Designing an antibody against the ribosomal silencing factor RsfS

A tryptophan sits on a beta strand of our target, with a glutamate on a nearby strand and hydrophobic side chains around it. The target is the ribosomal silencing factor RsfS from Gammaproteobacteria, and the binder is an antibody Fv. Every structure and every effect on binding here comes from computation, and none from measurement.

Target sequence: MNSKNIELSLVNELDNSKAHDVVTINVSKITSEMMSMIIATGNSTRHVRSVSMAITEFAKNQDIKVIGIEGQNSGEWVLIDLGDTVVHVMLSETRKLYDLEKLWSQPKSAS

Starting antibody: VH: EVQLVESGGGLVQPGGSLRLSCAASGYAISIYSIHWVRQAPGKGLEWVARVVPFIGITSYNQKFKGRFTLSVDNSKNTAYLQMNSLRAEDTAVYYCARLATKWWGQGTLVTVSS VL: DIQMTQSPSSLSASVGDRVTITCRSSQSILDDFGNNLLHWYQQKPGKAPKLLIYTASNLASGVPSRFSGSGSGTDFTLTISSLQPEDFATYFCSQLYGDPYTFGQGTKVEIK

Computed backbone of the complex, before any changes:
């Protein structure tokens, strides 16, 4: 399965796990393989952990190796490193605190 | 081709400061955690810090907290390690890496000597 | 902090020998998802570490099949089934389970 199909399948699994505000960011500027971030929101620390478990299990079932997982103990923000794709699952409060869309959409001409 | 390149190392006196750079090419630096790992001459590897660039979360080995600061400039596709109050024991080769991958830089030497 | 202890600190072996290096963590590094967050690296003098094995047992891309990893929880093993001249190096284990991330002290492999 190529990287684009893997990305789409991960988004579908996040939707199936009832995560919301799912956003995919393709940040690759060069000819390397697909590199993307997927951002999703859960309703509670238990839900964030549950979504993260579902993503990890889905990856294993697709022979996608899980390189690392960060933040699982708290459930406020979980990073799942799948190599060329990184999945972030977080609470609404955490997502708002870091204002991720603003970081990537800051007007450059304002200076 | 993904590549990470460190720069900014050199000779500095105790108490001094240096800023190391980790320039990424072949991918956008913001999509993965960037780690700094150091190695004193003839010694093992020691994790220094990481940043999750797209959300700006940093974590530091407590040994370095207060002296070292990570930052990222996405427009230059570069991560920085600001090192202050340097000591002789900070002498090491400093690597930037996507830690559990083959993507490590070649390292930059920091020598702290009076 | 999670301490990673390697054994032995150094060894000498001949080309063709089976080499075994162990790594023990001070606590389990098996996560809630069933992943052992243990990695093995090879480092030659003057070079950056090179990933050999990720998540305890998965061979990294381009790494010869004579390298293998095993173990779970706290006890992990790197095996070189038939040592080659290019395998002269120092080998490190690392855990990415707990913050701070930590490395074993290294095992230097020398050829007789």
């Amino acid at each position: 399965m190529n990287s684009k199909n893997i990305e789409l399948s991960l988004v579908n699994e996040l939707d199936n796990s009832k995560a919301h505000d799912v956003v995919t960011i393709n940040v690759s500027k060069i000819t390397s393989e697909m590199m993307s971030m997927i951002i999703a929101t859960g309703n509670s620390t238990r839900h964030v952990r549950s979504v993260s478990m579902a993503i990890t299990e889905f990856a294993k079932n697709q022979d996608i190796k899980v390189i690392g997982i960060e933040g699982q103990n708290s459930g406020e923000w979980v990073l799942i490193d799948l190599g060329d794709t990184v999945v972030h699952v977080m609470l609404s409060e955490t997502r708002k605190l870091y204002d991720l869309e603003k970081l990537w959409s800051q007007p450059k001409s304002a200076s | 081709e993904v590549q990470l390149v460190e720069s900014g190392g050199g000779l500095v006196q105790p108490g001094g400061s240096l800023r190391l750079s980790c320039a990424a090419s072949g991918y956008a630096i913001s999509i993965y955690s960037i780690h700094w790992v150091r190695q004193a001459p003839g010694k093992g590897l020691e994790w220094v810090a990481r940043v999750v660039p797209f959300i700006g979360i940093t974590s530091y080995n407590q040994k370095f907290k207060g002296r070292f600061t990570l930052s990222v400039d996405n427009s230059k596709n570069t991560a920085y390690l600001q090192m202050n109050s340097l000591r002789a024991e900070d002498t090491a080769v400093y690597y930037c890496a996507r830690l559990a991958t083959k993507w490590w830089g070649q390292g930059t030497l920091v020598t702290v000597s009076s | 902090d999670i301490q990673m202890t390697q054994s032995p600190s150094s060894l000498s072996a001949s080309v063709g020998d089976r080499v075994t290096i162990t790594c023990r963590s001070s606590q389990s590094i098996l996560d809630d998802f069933g992943n052992n967050l243990l990695h093995w690296y090879q480092q030659k003098p003057g070079k950056a570490p090179k990933l050999l094995i990720y998540t305890a047992s998965n061979l990294a891309s381009g790494v010869p099949s004579r390298f293998s990893g095993s173990g779970s929880g706290t006890d992990f093993t790197l095996t070189i089934s038939s040592l080659q001249p290019e395998d002269f190096a120092t080998y490190f284990c690392s855990q990415l389970y707990g913050d701070p991330y930590t490395f074993g002290q290294g095992t230097k492999v020398e050829i007789k």

Numbering runs sequentially along each chain. Antibody residues carry VH or VL, and residues without a prefix belong to the target, like that tryptophan, W77, and that glutamate, E70. Each design edits the current lead, the best antibody so far, and is compared with it.

We begin with VH F54W, VH I55K and VL Y54N. In CDR-H2, VH F54 lies against M37, I39, H88, L100 and W104, and VH I55 against W77, Y98 and L100. The framework residue VL Y54 rests on I67. The predicted effect is strongly negative, and no reliable pose emerges. Extra bulk or charge may disrupt the hydrophobic patch, though we cannot separate the edits.

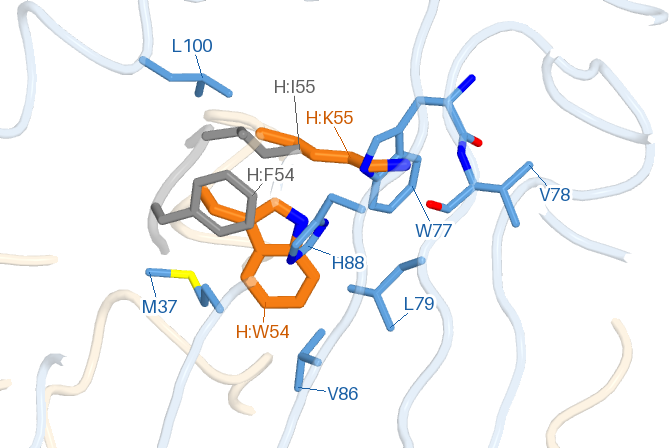
VH F54W and VH I55K laid onto the earlier pose near M37, W77, H88 and L100, with old side chains gray, new ones orange and target residues blue. Here and below, any dashes link polar atoms that lie close in one sampled model; a bond that most other predictions lack is treated as absent in the text.

Next is VH I57E, at a CDR-H2 residue that leans on Y98. This design is predicted to bind worse, and its placement is uncertain. A carboxylate is probably a poor substitute for a hydrocarbon beside an aromatic ring.

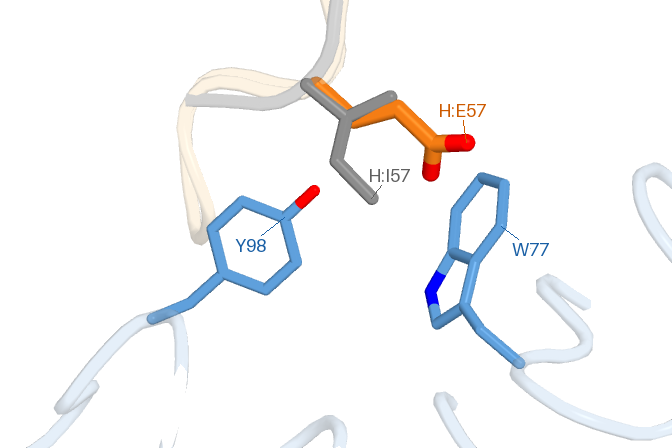
VH I57E laid onto the earlier pose, near W77 and Y98.

Now combine VH I55M, VL G34Q and VL N58L. VH I55 contacts W77, Y98 and L100, VL G34 in CDR-L1 grazes K60, and VL N58 in CDR-L2 hydrogen bonds to K65. Predicted affinity decreases, again without a dependable pose. Leucine cannot make that side-chain hydrogen bond, but the other edits could matter as much.

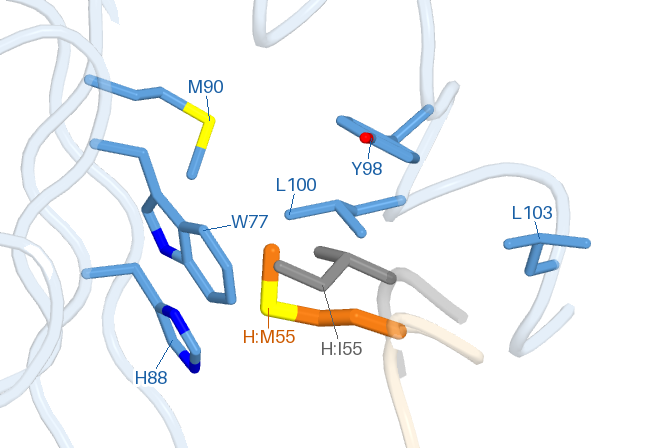
VH I55M with W77, H88, M90, Y98 and L100.

Consider VH S33T with VL N35F. VH S33, in CDR-H1, only brushes E70 and L79, while VL N35, in CDR-L1, hovers by T56, K60, V66 and I69. The pair is predicted to bind far better and becomes the current lead. VH T33 hydrogen bonds to E70, and VL F35 settles against T56, V66 and I69. Both turn loose proximity into real contact, which plausibly explains the gain, although this design cannot divide the credit.

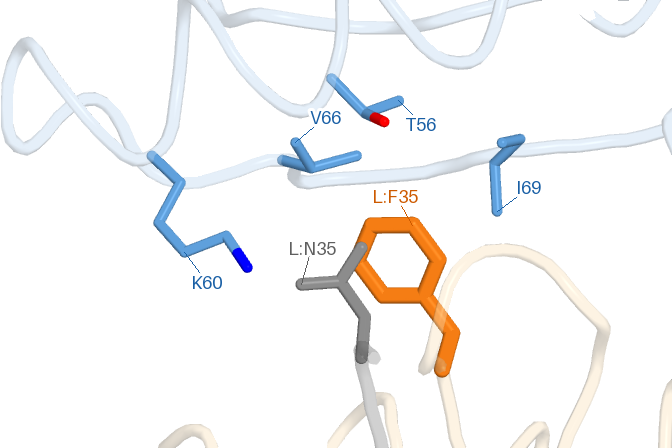
VL N35F with T56, K60, V66 and I69.

We turn to VH F54L, where the phenylalanine now touches H88, M90 and L100. Predicted affinity increases, and we carry the edit forward. The leucine meets I39, H88 and L100, and nearby VH I57 gains contact with W77. A smaller, branched hydrophobe seems to let the loop sit more snugly, even though VH S30 loses a hydrogen bond to W104.

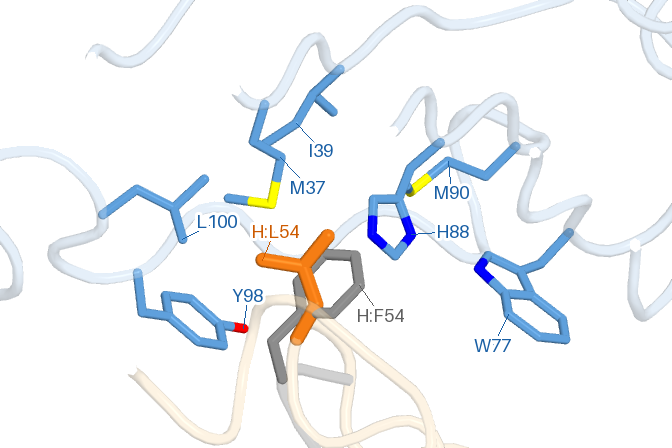
VH F54L with I39, H88, M90 and L100.

VH A28L enlarges a CDR-H1 alanine that touches W104. Predicted binding is essentially unchanged, so the current lead stays. The leucine reaches the target's I30 and Q106 instead, apparently trading one contact for others of similar worth.

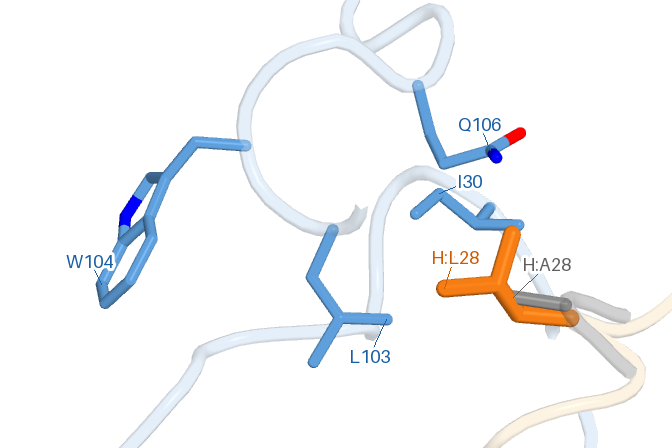
VH A28L with the target's I30, L103, W104 and Q106.

Take VH A100S, VL D32S and VL L37F together. VH A100, in CDR-H3, skims I67. In CDR-L1, VL D32 forms a salt bridge with R49, and VL L37 lightly touches I69 and Q72. Here predicted affinity decreases sharply. VL F37 does reach I69, but both serines make only faint contact, the salt bridge is gone, and VL F33 slips off R49 and T56. Losing the charge pair is a likely contributor, though it is not tested alone.

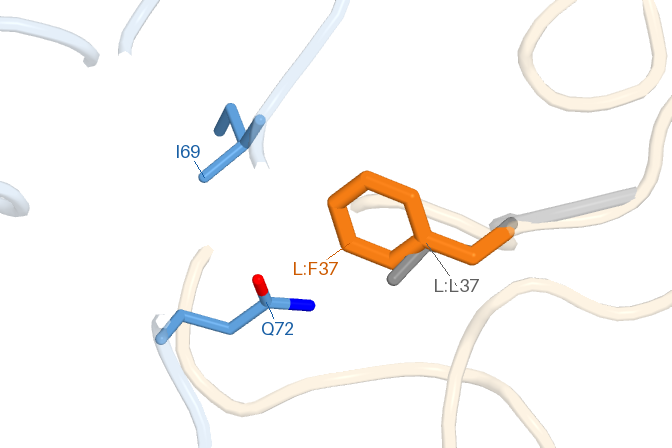
VL L37F with I69 and Q72.

With VH A28F, we put a ring in place of the alanine beside W104. The predicted effect is neutral, and the edit is left behind. The phenylalanine lies on the target's I30. As with leucine, added bulk here seems to relocate contact without adding value.

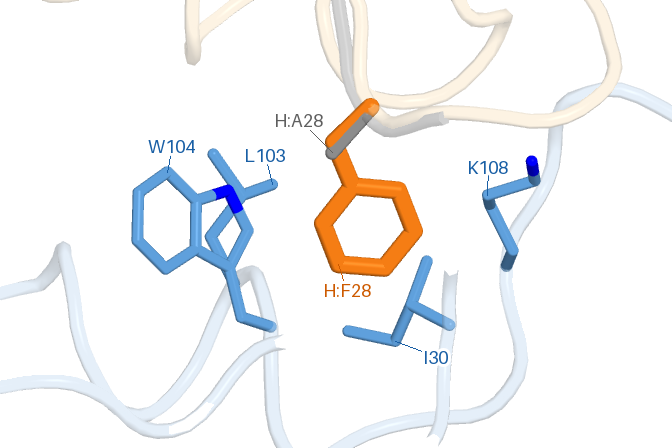
VH A28F with the target's I30, L103, W104 and K108.

Another design brings VH L54G, VH I55V and VL F33T. VH L54 contacts I39, H88 and L100, and VH I55 contacts W77, M90 and T94. VL F33 spreads across the helix residues R49, S52, M53 and T56, and on to I69 and Q72. The result is predicted to bind much worse, with no trustworthy pose. Every edit shrinks a side chain, so the design probably gives up too much hydrophobic surface at once.

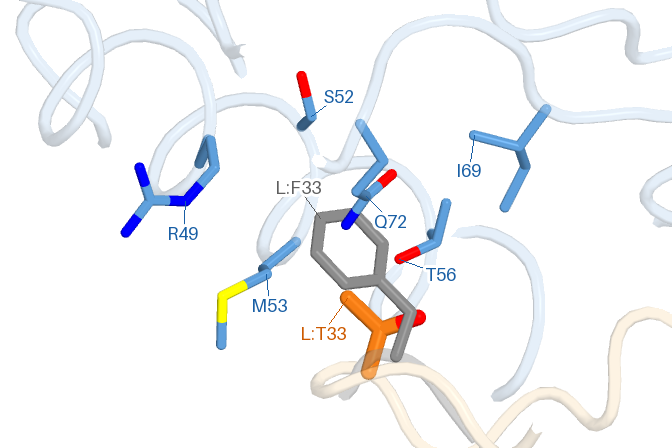
VL F33T with R49, S52, M53, T56, I69 and Q72.

Now for VH Y27T, VH A100V and VL L37W. All the old residues make glancing contacts: VH Y27 with the target's I30, T31 and E33, VH A100 with I67, and VL L37 with I69 and Q72. The predicted effect is negative. Yet VH T27 hydrogen bonds to T31, VH V100 meets G68 and E70, and VL W37 covers V66, G68 and I69. Elsewhere, backbone hydrogen bonds from VH G26 to T31 and VH I31 to H88 disappear. Shifting CDR-H1 may cost more than the new contacts return, but the contacts do not settle it.

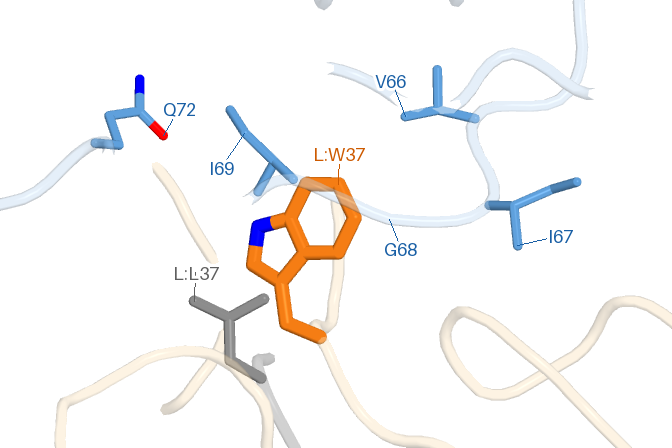
VL L37W with V66, I67, G68, I69 and Q72.

VH S30V and VH T33Y both fall in CDR-H1. VH S30 sits loosely by M37, H88, L103 and W104, while VH T33 hydrogen bonds to E70 and touches W77. Predicted affinity decreases by a large margin. VH V30 reaches W104, and VH Y33 contacts E70 and L79, but its hydrogen bond goes to the W77 backbone. VH L54 also leaves I39 and H88. The ring may be too large here and displace neighboring contacts, although the valine could share the blame.

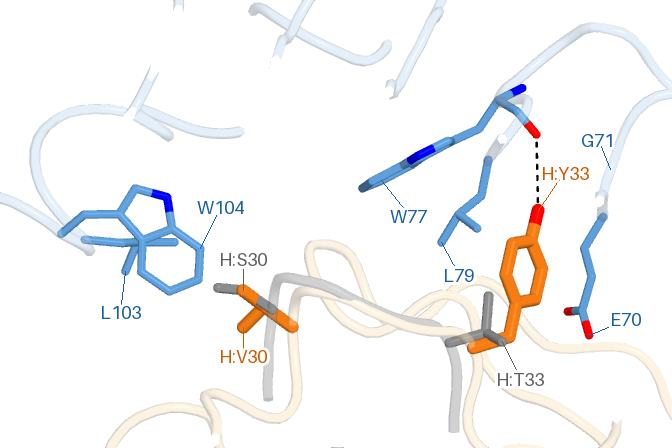
VH T33Y and VH S30V with E70, W77, L79, L103 and W104.

What about VL Y54W, at the framework tyrosine resting on I67? It is predicted to bind worse. The tryptophan keeps I67 and adds V66, and VH Y32 gains a hydrogen bond to D81, so the contacts offer no explanation for the decline.

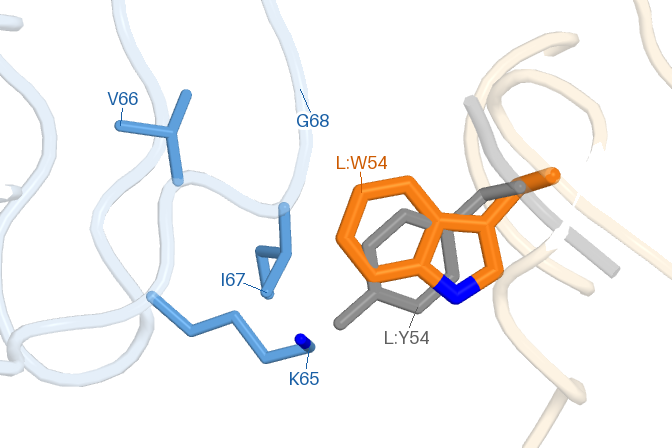
VL Y54W with K65, V66, I67 and G68.

Next come VH A28L, VH S30I and VH K102Y. VH A28 touches W104, VH S30 grazes M37, H88, L103 and W104, and VH K102 in CDR-H3 has no lasting target contact. The predicted effect is positive, and this becomes the current lead. VH L28 meets the target's I30 and L103, and VH I30 meets Y98. VH Y102 lies against I67 and hydrogen bonds to its backbone. Since VH A28L alone is neutral, the gain probably involves one or both of the other edits.

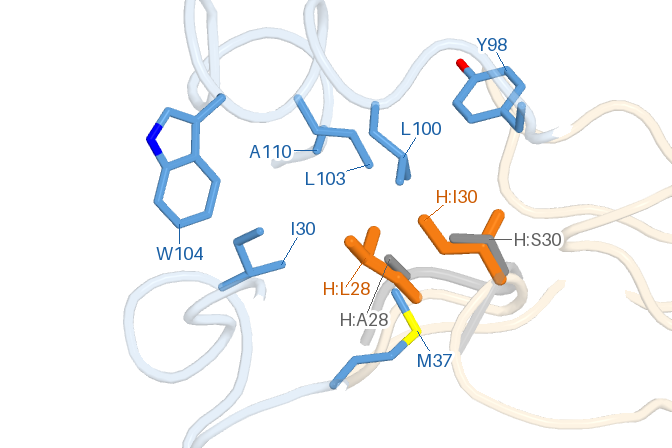
VH S30I and VH A28L with the target's I30, Y98, L103 and W104.

VL D31E lengthens a CDR-L1 aspartate that hydrogen bonds to Q72. Predicted affinity holds about level, and we keep the aspartate. The glutamate only brushes Q72, and VL F33 loses I69, which suggests that neither contact is decisive.

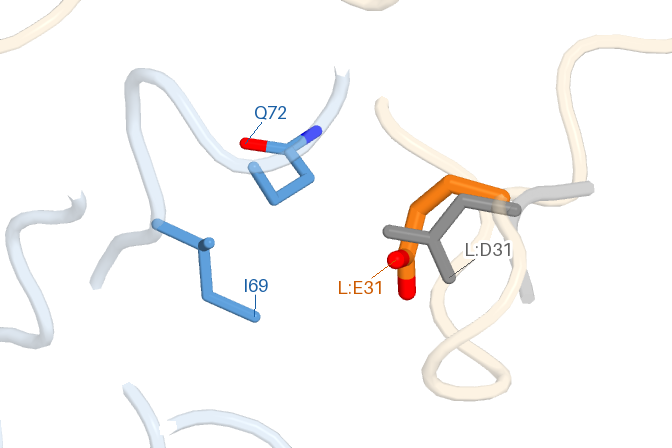
VL D31E with I69 and Q72.

Then we have VH Y32R, VH L54S and VH I55K. VH Y32 rests on M34 and V86, VH L54 on I39, H88 and L97, and VH I55 on W77 and M90. This design is predicted to bind far worse, and no convincing pose is found. Charged and polar side chains are likely ill suited to this largely hydrophobic surface, though no edit is isolated.

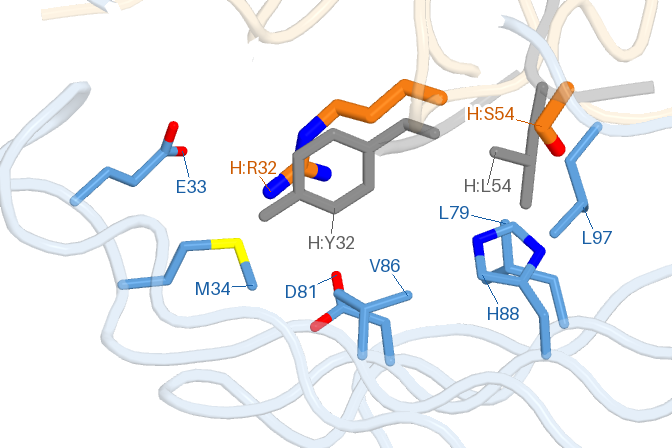
VH Y32R and VH L54S laid onto the earlier pose, near M34, V86, H88 and L97.

VH T33S restores the original serine, replacing a threonine that hydrogen bonds to E70 and presses against E70 and W77. The predicted effect is negligible, so the threonine stays. Serine keeps the hydrogen bond, so the methyl group looks dispensable. That points to VL N35F as the likelier source of the earlier large gain.

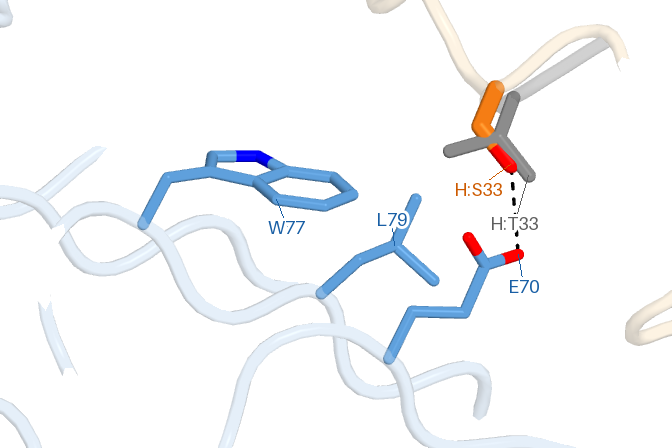
VH T33S with E70, W77 and L79.

The best design overall carries VH A28L, VH S30I, VH S33T, VH F54L, VH K102Y and VL N35F. It is predicted to bind far better than the starting antibody, with a confidently modelled interface.

Final antibody: VH: EVQLVESGGGLVQPGGSLRLSCAASGYLIIIYTIHWVRQAPGKGLEWVARVVPLIGITSYNQKFKGRFTLSVDNSKNTAYLQMNSLRAEDTAVYYCARLATYWWGQGTLVTVSS VL: DIQMTQSPSSLSASVGDRVTITCRSSQSILDDFGFNLLHWYQQKPGKAPKLLIYTASNLASGVPSRFSGSGSGTDFTLTISSLQPEDFATYFCSQLYGDPYTFGQGTKVEIK

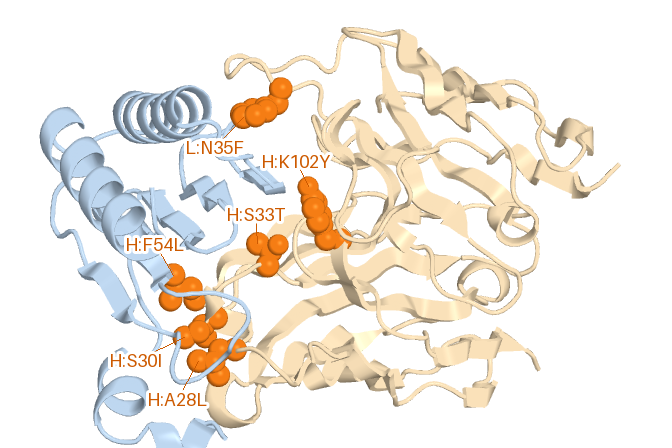
The final complex, with the target pale blue, the antibody pale orange and side chains that differ from the start as orange spheres.

So what does this target want? The predictions favor hydrophobic cover on both sides of E70. Around I39, W77, H88 and M90, they favor leucine over phenylalanine at VH 54, and retaining the isoleucines at VH 55 and VH 57. Around the helix bearing T56 and the neighboring V66 and I69, they favor phenylalanines at VL 33 and VL 35. E70 itself pairs with VH R50 and a small hydroxyl side chain at VH 33, either serine or threonine.

At the edges, the favored design keeps VL D32 opposite R49, places tyrosines at VL 54 and VH 102 against I67, and sets VH I30 against Y98, though the individual worth of most of these is untested. VH 28 tolerates several hydrophobic sizes, and VL 31 takes either acid. The predictions argue against charge in the hydrophobic stretch of CDR-H2, shrinking several anchoring side chains together, and tryptophan at VL 54. They also caution against large rings at VH 33 and VL 37, though those appear only alongside other edits.